Student: The target is a CRISPR-associated Csy4 family protein from Raoultella.

Target sequence: MDYYIEIKLIPRQSRSLPSLLSALFEKLFVALSAHRHGDIGLSLPAFKQTPGNVIRLHGQRYGLENLRLRVLLNDLSHYIWIGPATPVPDNVQYRHYRRVQLKTPHQRMKRYMKRRGAISADAPTGHRRQVATPTSDLPYIWIKNQALGRSFRMFIAAGDLSDTPTEGTFNHYGLSSTATVPFF

Starting minibinder: SPLDELISIMEDFFLADSLTRKQLEFYKRVLLKEIKERREAAGGESEAERADTASVLERLKRLEAAFNAQ

The two are predicted to dock like this:
Amino acid sequence: MDYYIEIKLIPRQSRSLPSLLSALFEKLFVALSAHRHGDIGLSLPAFKQTPGNVIRLHGQRYGLENLRLRVLLNDLSHYIWIGPATPVPDNVQYRHYRRVQLKTPHQRMKRYMKRRGAISADAPTGHRRQVATPTSDLPYIWIKNQALGRSFRMFIAAGDLSDTPTEGTFNHYGLSSTATVPFF
Amino acid sequence: SPLDELISIMEDFFLADSLTRKQLEFYKRVLLKEIKERREAAGGESEAERADTASVLERLKRLEAAFNAQ
Repeated sequence: MDYYIEIKLIPRQSRSLPSLLSALFEKLFVALSAHRHGDIGLSLPAFKQTPGNVIRLHGQRYGLENLRLRVLLNDLSHYIWIGPATPVPDNVQYRHYRRVQLKTPHQRMKRYMKRRGAISADAPTGHRRQVATPTSDLPYIWIKNQALGRSFRMFIAAGDLSDTPTEGTFNHYGLSSTATVPFF
Repeated sequence: SPLDELISIMEDFFLADSLTRKQLEFYKRVLLKEIKERREAAGGESEAERADTASVLERLKRLEAAFNAQ
């Protein structure tokens, strides 16, 4: 995590901040899925009640440069500013940004199966309960899943600040429940 | 329709990152059994039911492809 690239979103009358966040994250999913190493993390320096208008990608310089963000984000060029790959400052703190997931599918399936009379010993067991987090207060981004053509809300929570980094892998949105990114 | 409802719930599991292979295979069997029963019912499938079944099968194919790609 030696370098970062900062992306600043610039909303205009034709394009809102939520719309820009959705478009950015959908494009990042494509690039980070193709990257496949899980070594590029994302931070949201302006994160509060919204994800904010500032996104940073953290990783090794060549990994960040190989994302070719100016090409990837060319159709957003009027609405964004993309900084150069820049060294992370000395003496920074660390935190993770994680996706928070909803519990709704299990209850909906349970009702469906009961209504259809399909409750049986053959039903899959050991479903992990999703940990309920109060999602009404969490910022989210609308994401369209390209494979299914379906949209969903991706809720994001920021972890506590630490003086010590935690290593790990990041998902295809640059998020992790364990791996930290520099915060500054 | 009941078929549309089932495939929609399966898609919701996938989008929530909570769909396992065991769940996918089980719910797929339920879905296919219900399609078979619809087709074997007296009088067969109506034109509307055939369109619904075709739509649901296409969604199942996309879901399996997305699941296997991850």

All structures and outcomes here are predicted by a model, not measured.

The first mutant changes the binder's phenylalanine 13 to isoleucine, glutamate 34 to methionine and arginine 39 to lysine. What happens?

Tutor: Phe13 rests on the target's Pro105, His106 and Met109, Glu34 bonds to its Tyr112 and Arg116, and Arg39 has no lasting contact. Predicted binding is improved. Ile13 keeps the same partners, Met34 lies against Arg116, and the binder's Asp17 and Ser18 gain hydrogen bonds to target Gln101 and His106. Smaller isoleucine may let that loop settle closer. This becomes the parent sequence, the basis for further mutants until one outranks it.

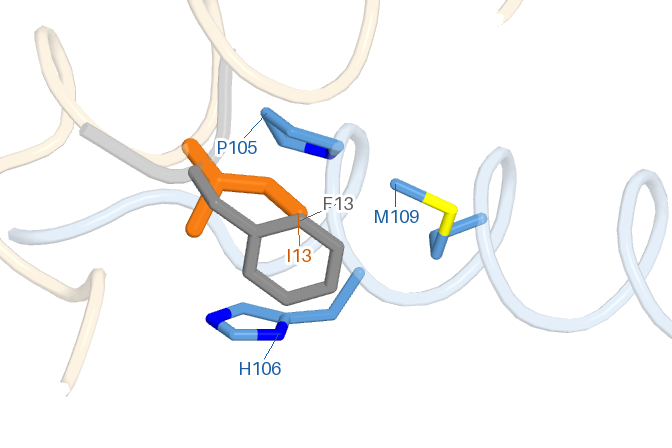
Phenylalanine 13 to isoleucine beside Pro105, His106 and Met109, with the old side chain gray, the new orange and target residues blue. These views use one predicted model apiece and draw its polar contacts as dashes; some don't hold up in repeat predictions, and the text doesn't count them.

Student: What about leucine 6 to valine with tyrosine 27 to methionine?

Tutor: Leu6 covers target Met109 and Tyr112, while Tyr27 covers Met109 and Met113. Computed binding goes down sharply. Val6 retains only Tyr112 and Met27 only Met109, so the smaller side chains probably leave this hydrophobic patch underfilled.

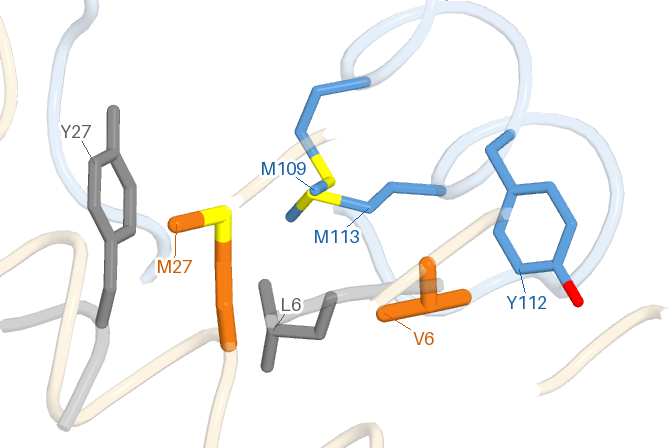
Leucine 6 to valine and tyrosine 27 to methionine, near target Met109, Tyr112 and Met113.

Student: And isoleucine 9 to valine, aspartate 17 to proline and serine 18 to proline?

Tutor: Ile9 touches target Arg108, Met109 and Tyr112, and the loop pair bonds to Gln101 and His106. This mutant ranks worse. Val9 misses Tyr112 and Pro17 loses Gln101, though Pro18 makes a backbone bond to His106. Either loss could contribute.

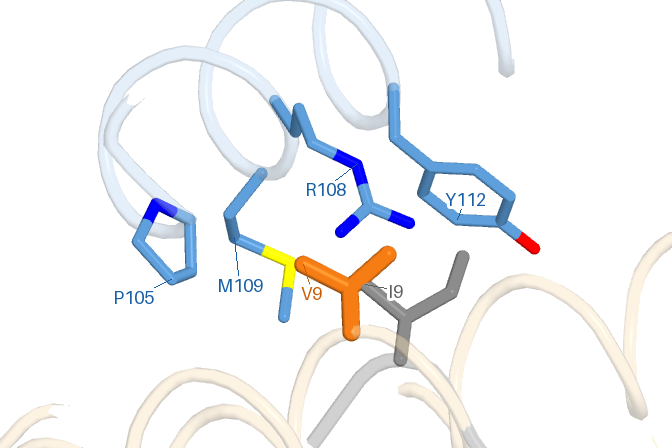
Isoleucine 9 to valine, near target Arg108, Met109 and Tyr112.

Student: Aspartate 12 to glutamate with leucine 15 to phenylalanine?

Tutor: Asp12 touches target Pro105 and forms salt bridges with Arg108 and Arg150. Leu15 sits among Asn145, Leu148, Arg150 and Phe152, its backbone bonded to Arg99. The pair is computed to be highly unfavorable. Both new residues lose Arg150, and Glu12 also leaves Pro105, suggesting that shape matters even when charge and hydrophobicity are preserved.

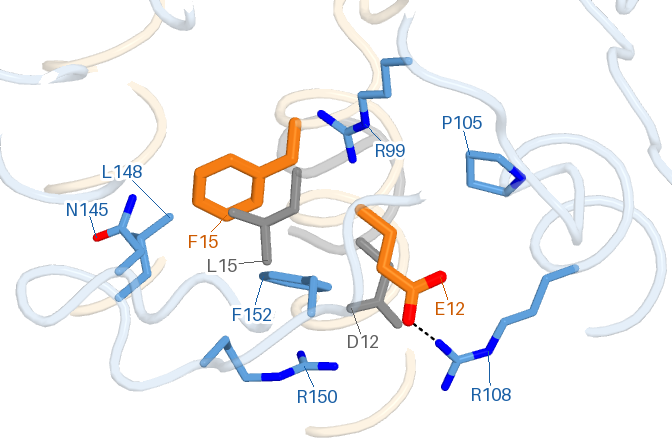
Aspartate 12 to glutamate and leucine 15 to phenylalanine, near target Arg108, Arg150 and Phe152.

Student: How about aspartate 12 to asparagine, phenylalanine 14 to tyrosine and leucine 63 to lysine?

Tutor: Asp12 bridges those arginines, while Phe14 and Leu63 contact target Leu148. Predicted binding is greatly reduced, and the binder cannot be placed reliably. Removing an acid and adding a lysine may suit this positive surface poorly.

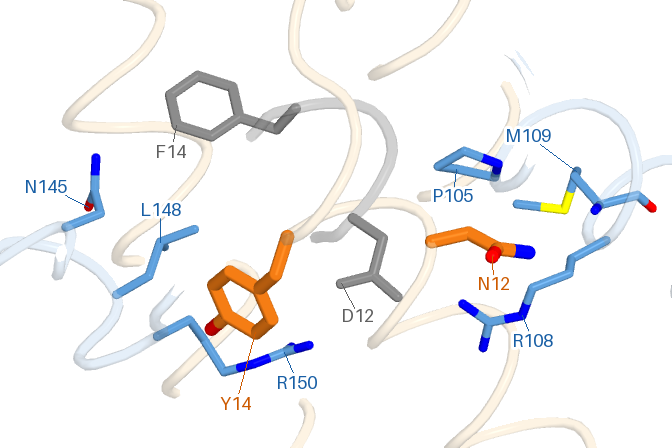
Aspartate 12 to asparagine and phenylalanine 14 to tyrosine, overlaid on the parent's pose near target Arg108, Leu148 and Arg150.

Student: Aspartate 12 to tyrosine with leucine 63 to methionine?

Tutor: Again the original residues engage the target's arginine pair and Leu148. The mutant ranks far worse. Tyr12 leans on Pro105 and Arg108 without salt bridges, and Met63 only grazes Leu148. Packing seems a poor replacement for charge pairing.

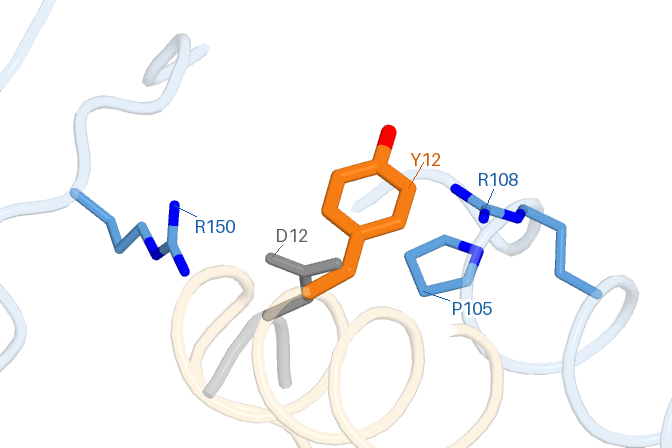
Aspartate 12 to tyrosine, near target Pro105, Arg108 and Arg150.

Student: What of glutamate 5 to methionine and aspartate 17 to glutamate?

Tutor: Glu5 touches target Tyr112 and pairs with Arg115, and Asp17's backbone bonds to Gln101. Predicted binding is essentially unchanged, so the parent sequence stays. Met5 keeps only Tyr112, while Glu17 trades Gln101 for a salt bridge to Arg99. The gain and losses may cancel.

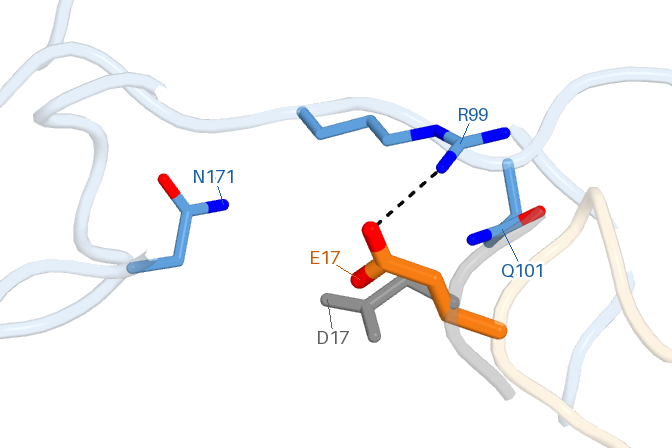
Aspartate 17 to glutamate, near target Arg99 and Gln101.

Student: Glutamate 11 to aspartate, aspartate 12 to alanine and serine 18 to arginine?

Tutor: Glu11 meets target Leu148 and Arg150, Asp12 holds both arginines, and Ser18 bonds to His106. These substitutions are predicted to be strongly deleterious. Asp11 keeps its partners, but Ala12 forms no salt bridges and Arg18 touches His106 without a hydrogen bond. Those polar losses are the likely cost.

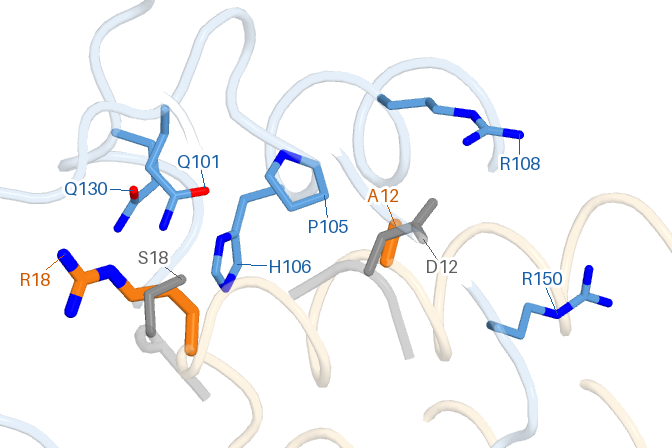
Serine 18 to arginine and aspartate 12 to alanine, near target His106, Arg108 and Arg150.

Student: And serine 8 to arginine, glutamine 23 to phenylalanine and alanine 66 to tyrosine?

Tutor: All three only brush the target: Ser8 at Arg150, Gln23 at His106, and Ala66 at Ala147 and Leu148. Computed binding goes down steeply. Phe23 reaches target Pro124 through His127, and Tyr66 reaches target Phe29 and Ser33. However, Arg8 brings positive charge near Arg150, and binder Glu11, Leu15 and Asp17 lose contacts. Repulsion or added bulk may disturb the central fit.

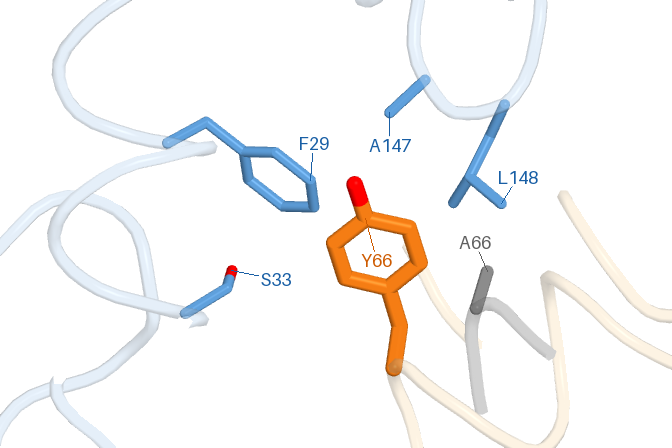
Alanine 66 to tyrosine, near target Phe29, Ser33, Ala147 and Leu148.

Student: Proline 2 to tyrosine, methionine 10 to tyrosine and alanine 16 to histidine?

Tutor: Pro2's backbone bonds to target Tyr112, Met10 skims Met109, and Ala16 skims Arg99, Gln101 and Leu102. The combination is computed to be very unfavorable. No dependable arrangement emerges, so contacts cannot explain it.

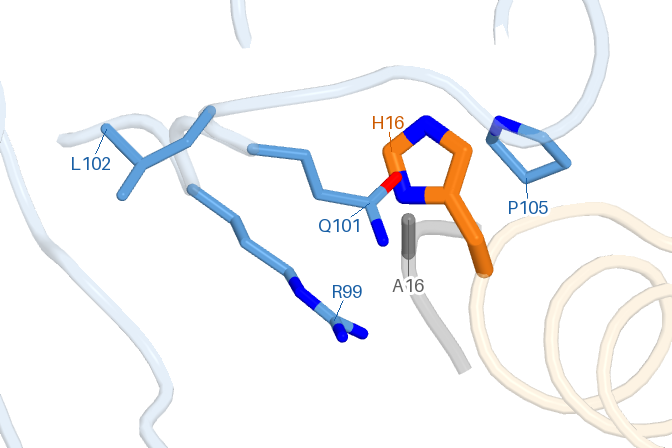
Alanine 16 to histidine, near target Arg99, Gln101 and Leu102.

Student: What about alanine 16 to asparagine with asparagine 68 to aspartate?

Tutor: Ala16 makes only those light contacts, and Asn68, on the third helix, has no steady partner. Computed binding goes up, making this the parent sequence. Asn16 fits against target Gln101 and Leu102 and hydrogen-bonds to Leu102's backbone. That plausibly explains the gain, since Asp68 remains unengaged, though neither substitution appears alone.

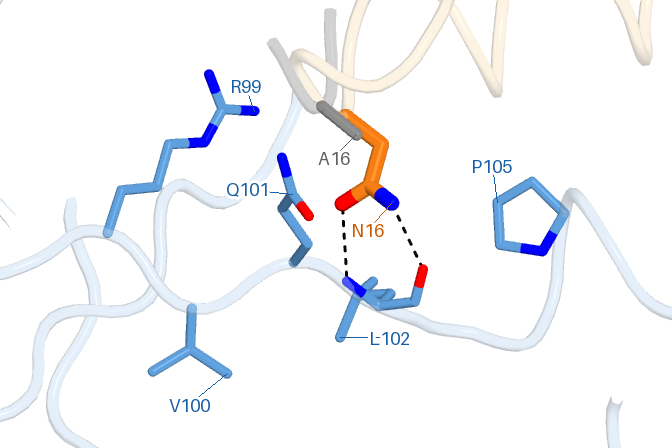
Alanine 16 to asparagine, near target Gln101 and Leu102.

Student: Isoleucine 9 to valine, leucine 15 to glutamine and phenylalanine 26 to leucine?

Tutor: Ile9 lies on the target helix around Met109, Leu15 nestles by Leu148 and Phe152, and Phe26 touches Ala123 and Pro124. This ranks much worse, with the binder's placement uncertain. Polar glutamine may be a poor match for leucine's partly hydrophobic pocket.

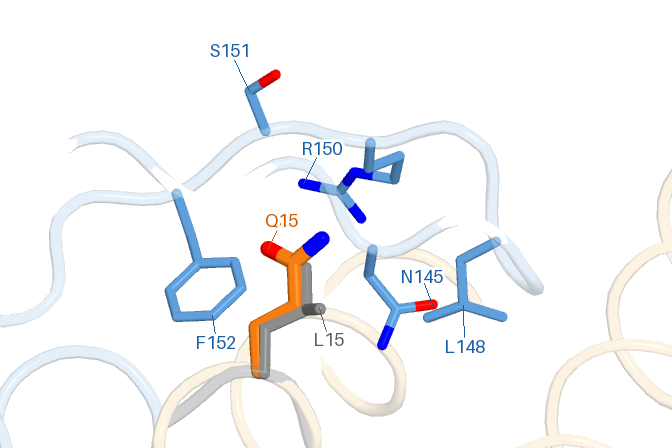
Leucine 15 to glutamine, overlaid on the parent's pose near target Asn145, Leu148 and Phe152.

Student: Phenylalanine 26 to lysine, valine 30 to isoleucine and arginine 62 to lysine?

Tutor: Phe26 rests on target Ala123 and Pro124, Val30 touches Met113, and Arg62 grazes Ala147 and Leu148. The set is predicted to be beneficial and joins the parent sequence. Ile30 spans Met113 and Arg116, Lys26 makes no lasting contact, and Lys62 still only grazes. Isoleucine's extra carbon may improve packing, and Phe26's contacts appear dispensable.

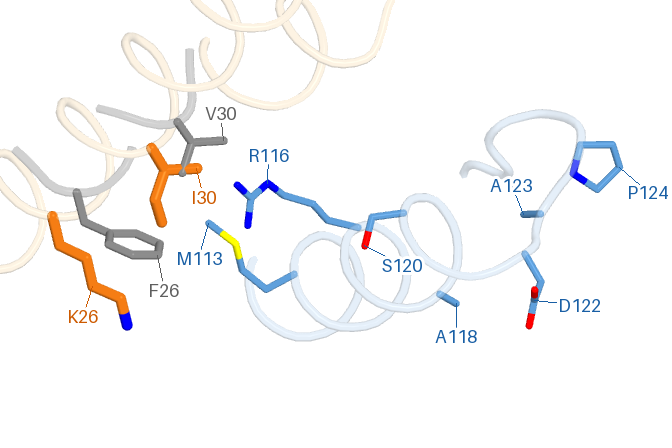
Phenylalanine 26 to lysine and valine 30 to isoleucine, near target Met113, Arg116, Ala123 and Pro124.

Student: How about aspartate 12 to alanine, isoleucine 13 to tyrosine and isoleucine 30 to valine?

Tutor: Asp12 bridges target Arg108 and Arg150, Ile13 contacts Pro105, His106 and Met109, and Ile30 contacts Met113 and Arg116. Predicted binding is markedly reduced. Tyr13 keeps the same neighbors, but Ala12 touches only Pro105, Val30 loses Arg116, and binder Asn16 loses Leu102. The missing salt bridges are again a likely cause.

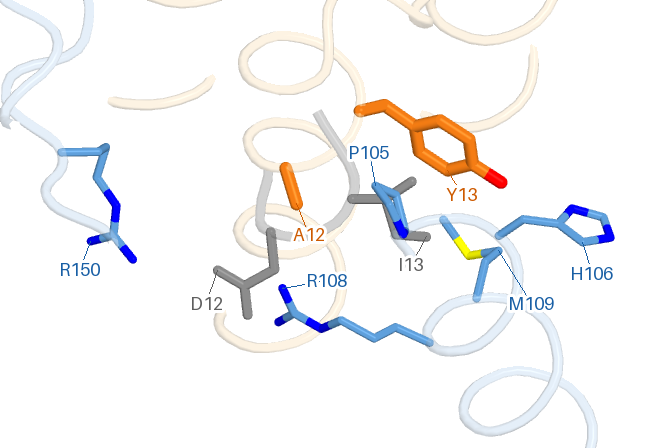
Isoleucine 13 to tyrosine and aspartate 12 to alanine, near target Pro105, Arg108 and Arg150.

Student: And leucine 15 to phenylalanine, asparagine 16 to tyrosine and glutamine 23 to asparagine?

Tutor: Leu15 fills its pocket, Asn16 bonds to target Leu102, and Gln23 brushes His106. The mutant ranks far worse and yields no trustworthy complex. Adjacent aromatic rings may be too bulky here.

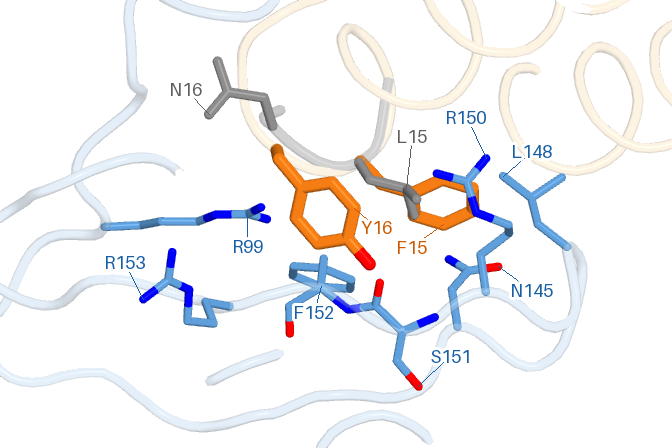
Leucine 15 to phenylalanine and asparagine 16 to tyrosine, overlaid on the parent's pose near target Arg99, Leu148 and Phe152.

Student: Which design is best overall?

Tutor: The one carrying Ile13, Asn16, Lys26, Ile30, Met34, Lys39, Lys62 and Asp68. It ranks far better than the start, with a confidently predicted interface.

Final sequence: SPLDELISIMEDIFLNDSLTRKQLEKYKRILLKMIKERKEAAGGESEAERADTASVLERLKKLEAAFDAQ

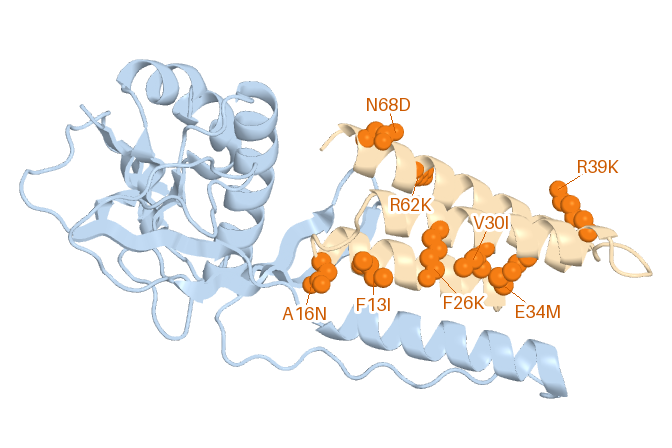
The final complex, with the target pale blue, the binder pale orange and side chains that differ from the start as orange spheres.

Student: So what does this target want from a binder?

Tutor: The predictions favor an interface led by the binder's first helix, with Asp12, a short acid, between target Arg108 and Arg150, and Leu15 against Leu148 and Phe152. Every mutant replacing either ranks far worse, although each carries other substitutions too.

They also favor hydrophobic side chains at binder positions 6, 9, 13, 27 and 30, large enough to cover target Met109, Tyr112 and Met113, with Phe14 and Leu63 against target Leu148. Small polar residues at binder positions 16 to 18 supply hydrogen bonds to target Gln101, Leu102 and His106.

The predictions argue against aromatic rings at binder positions 15 and 16, prolines in the following loop, added positive charge near target Arg150, and extra peripheral contacts gained at the expense of central ones.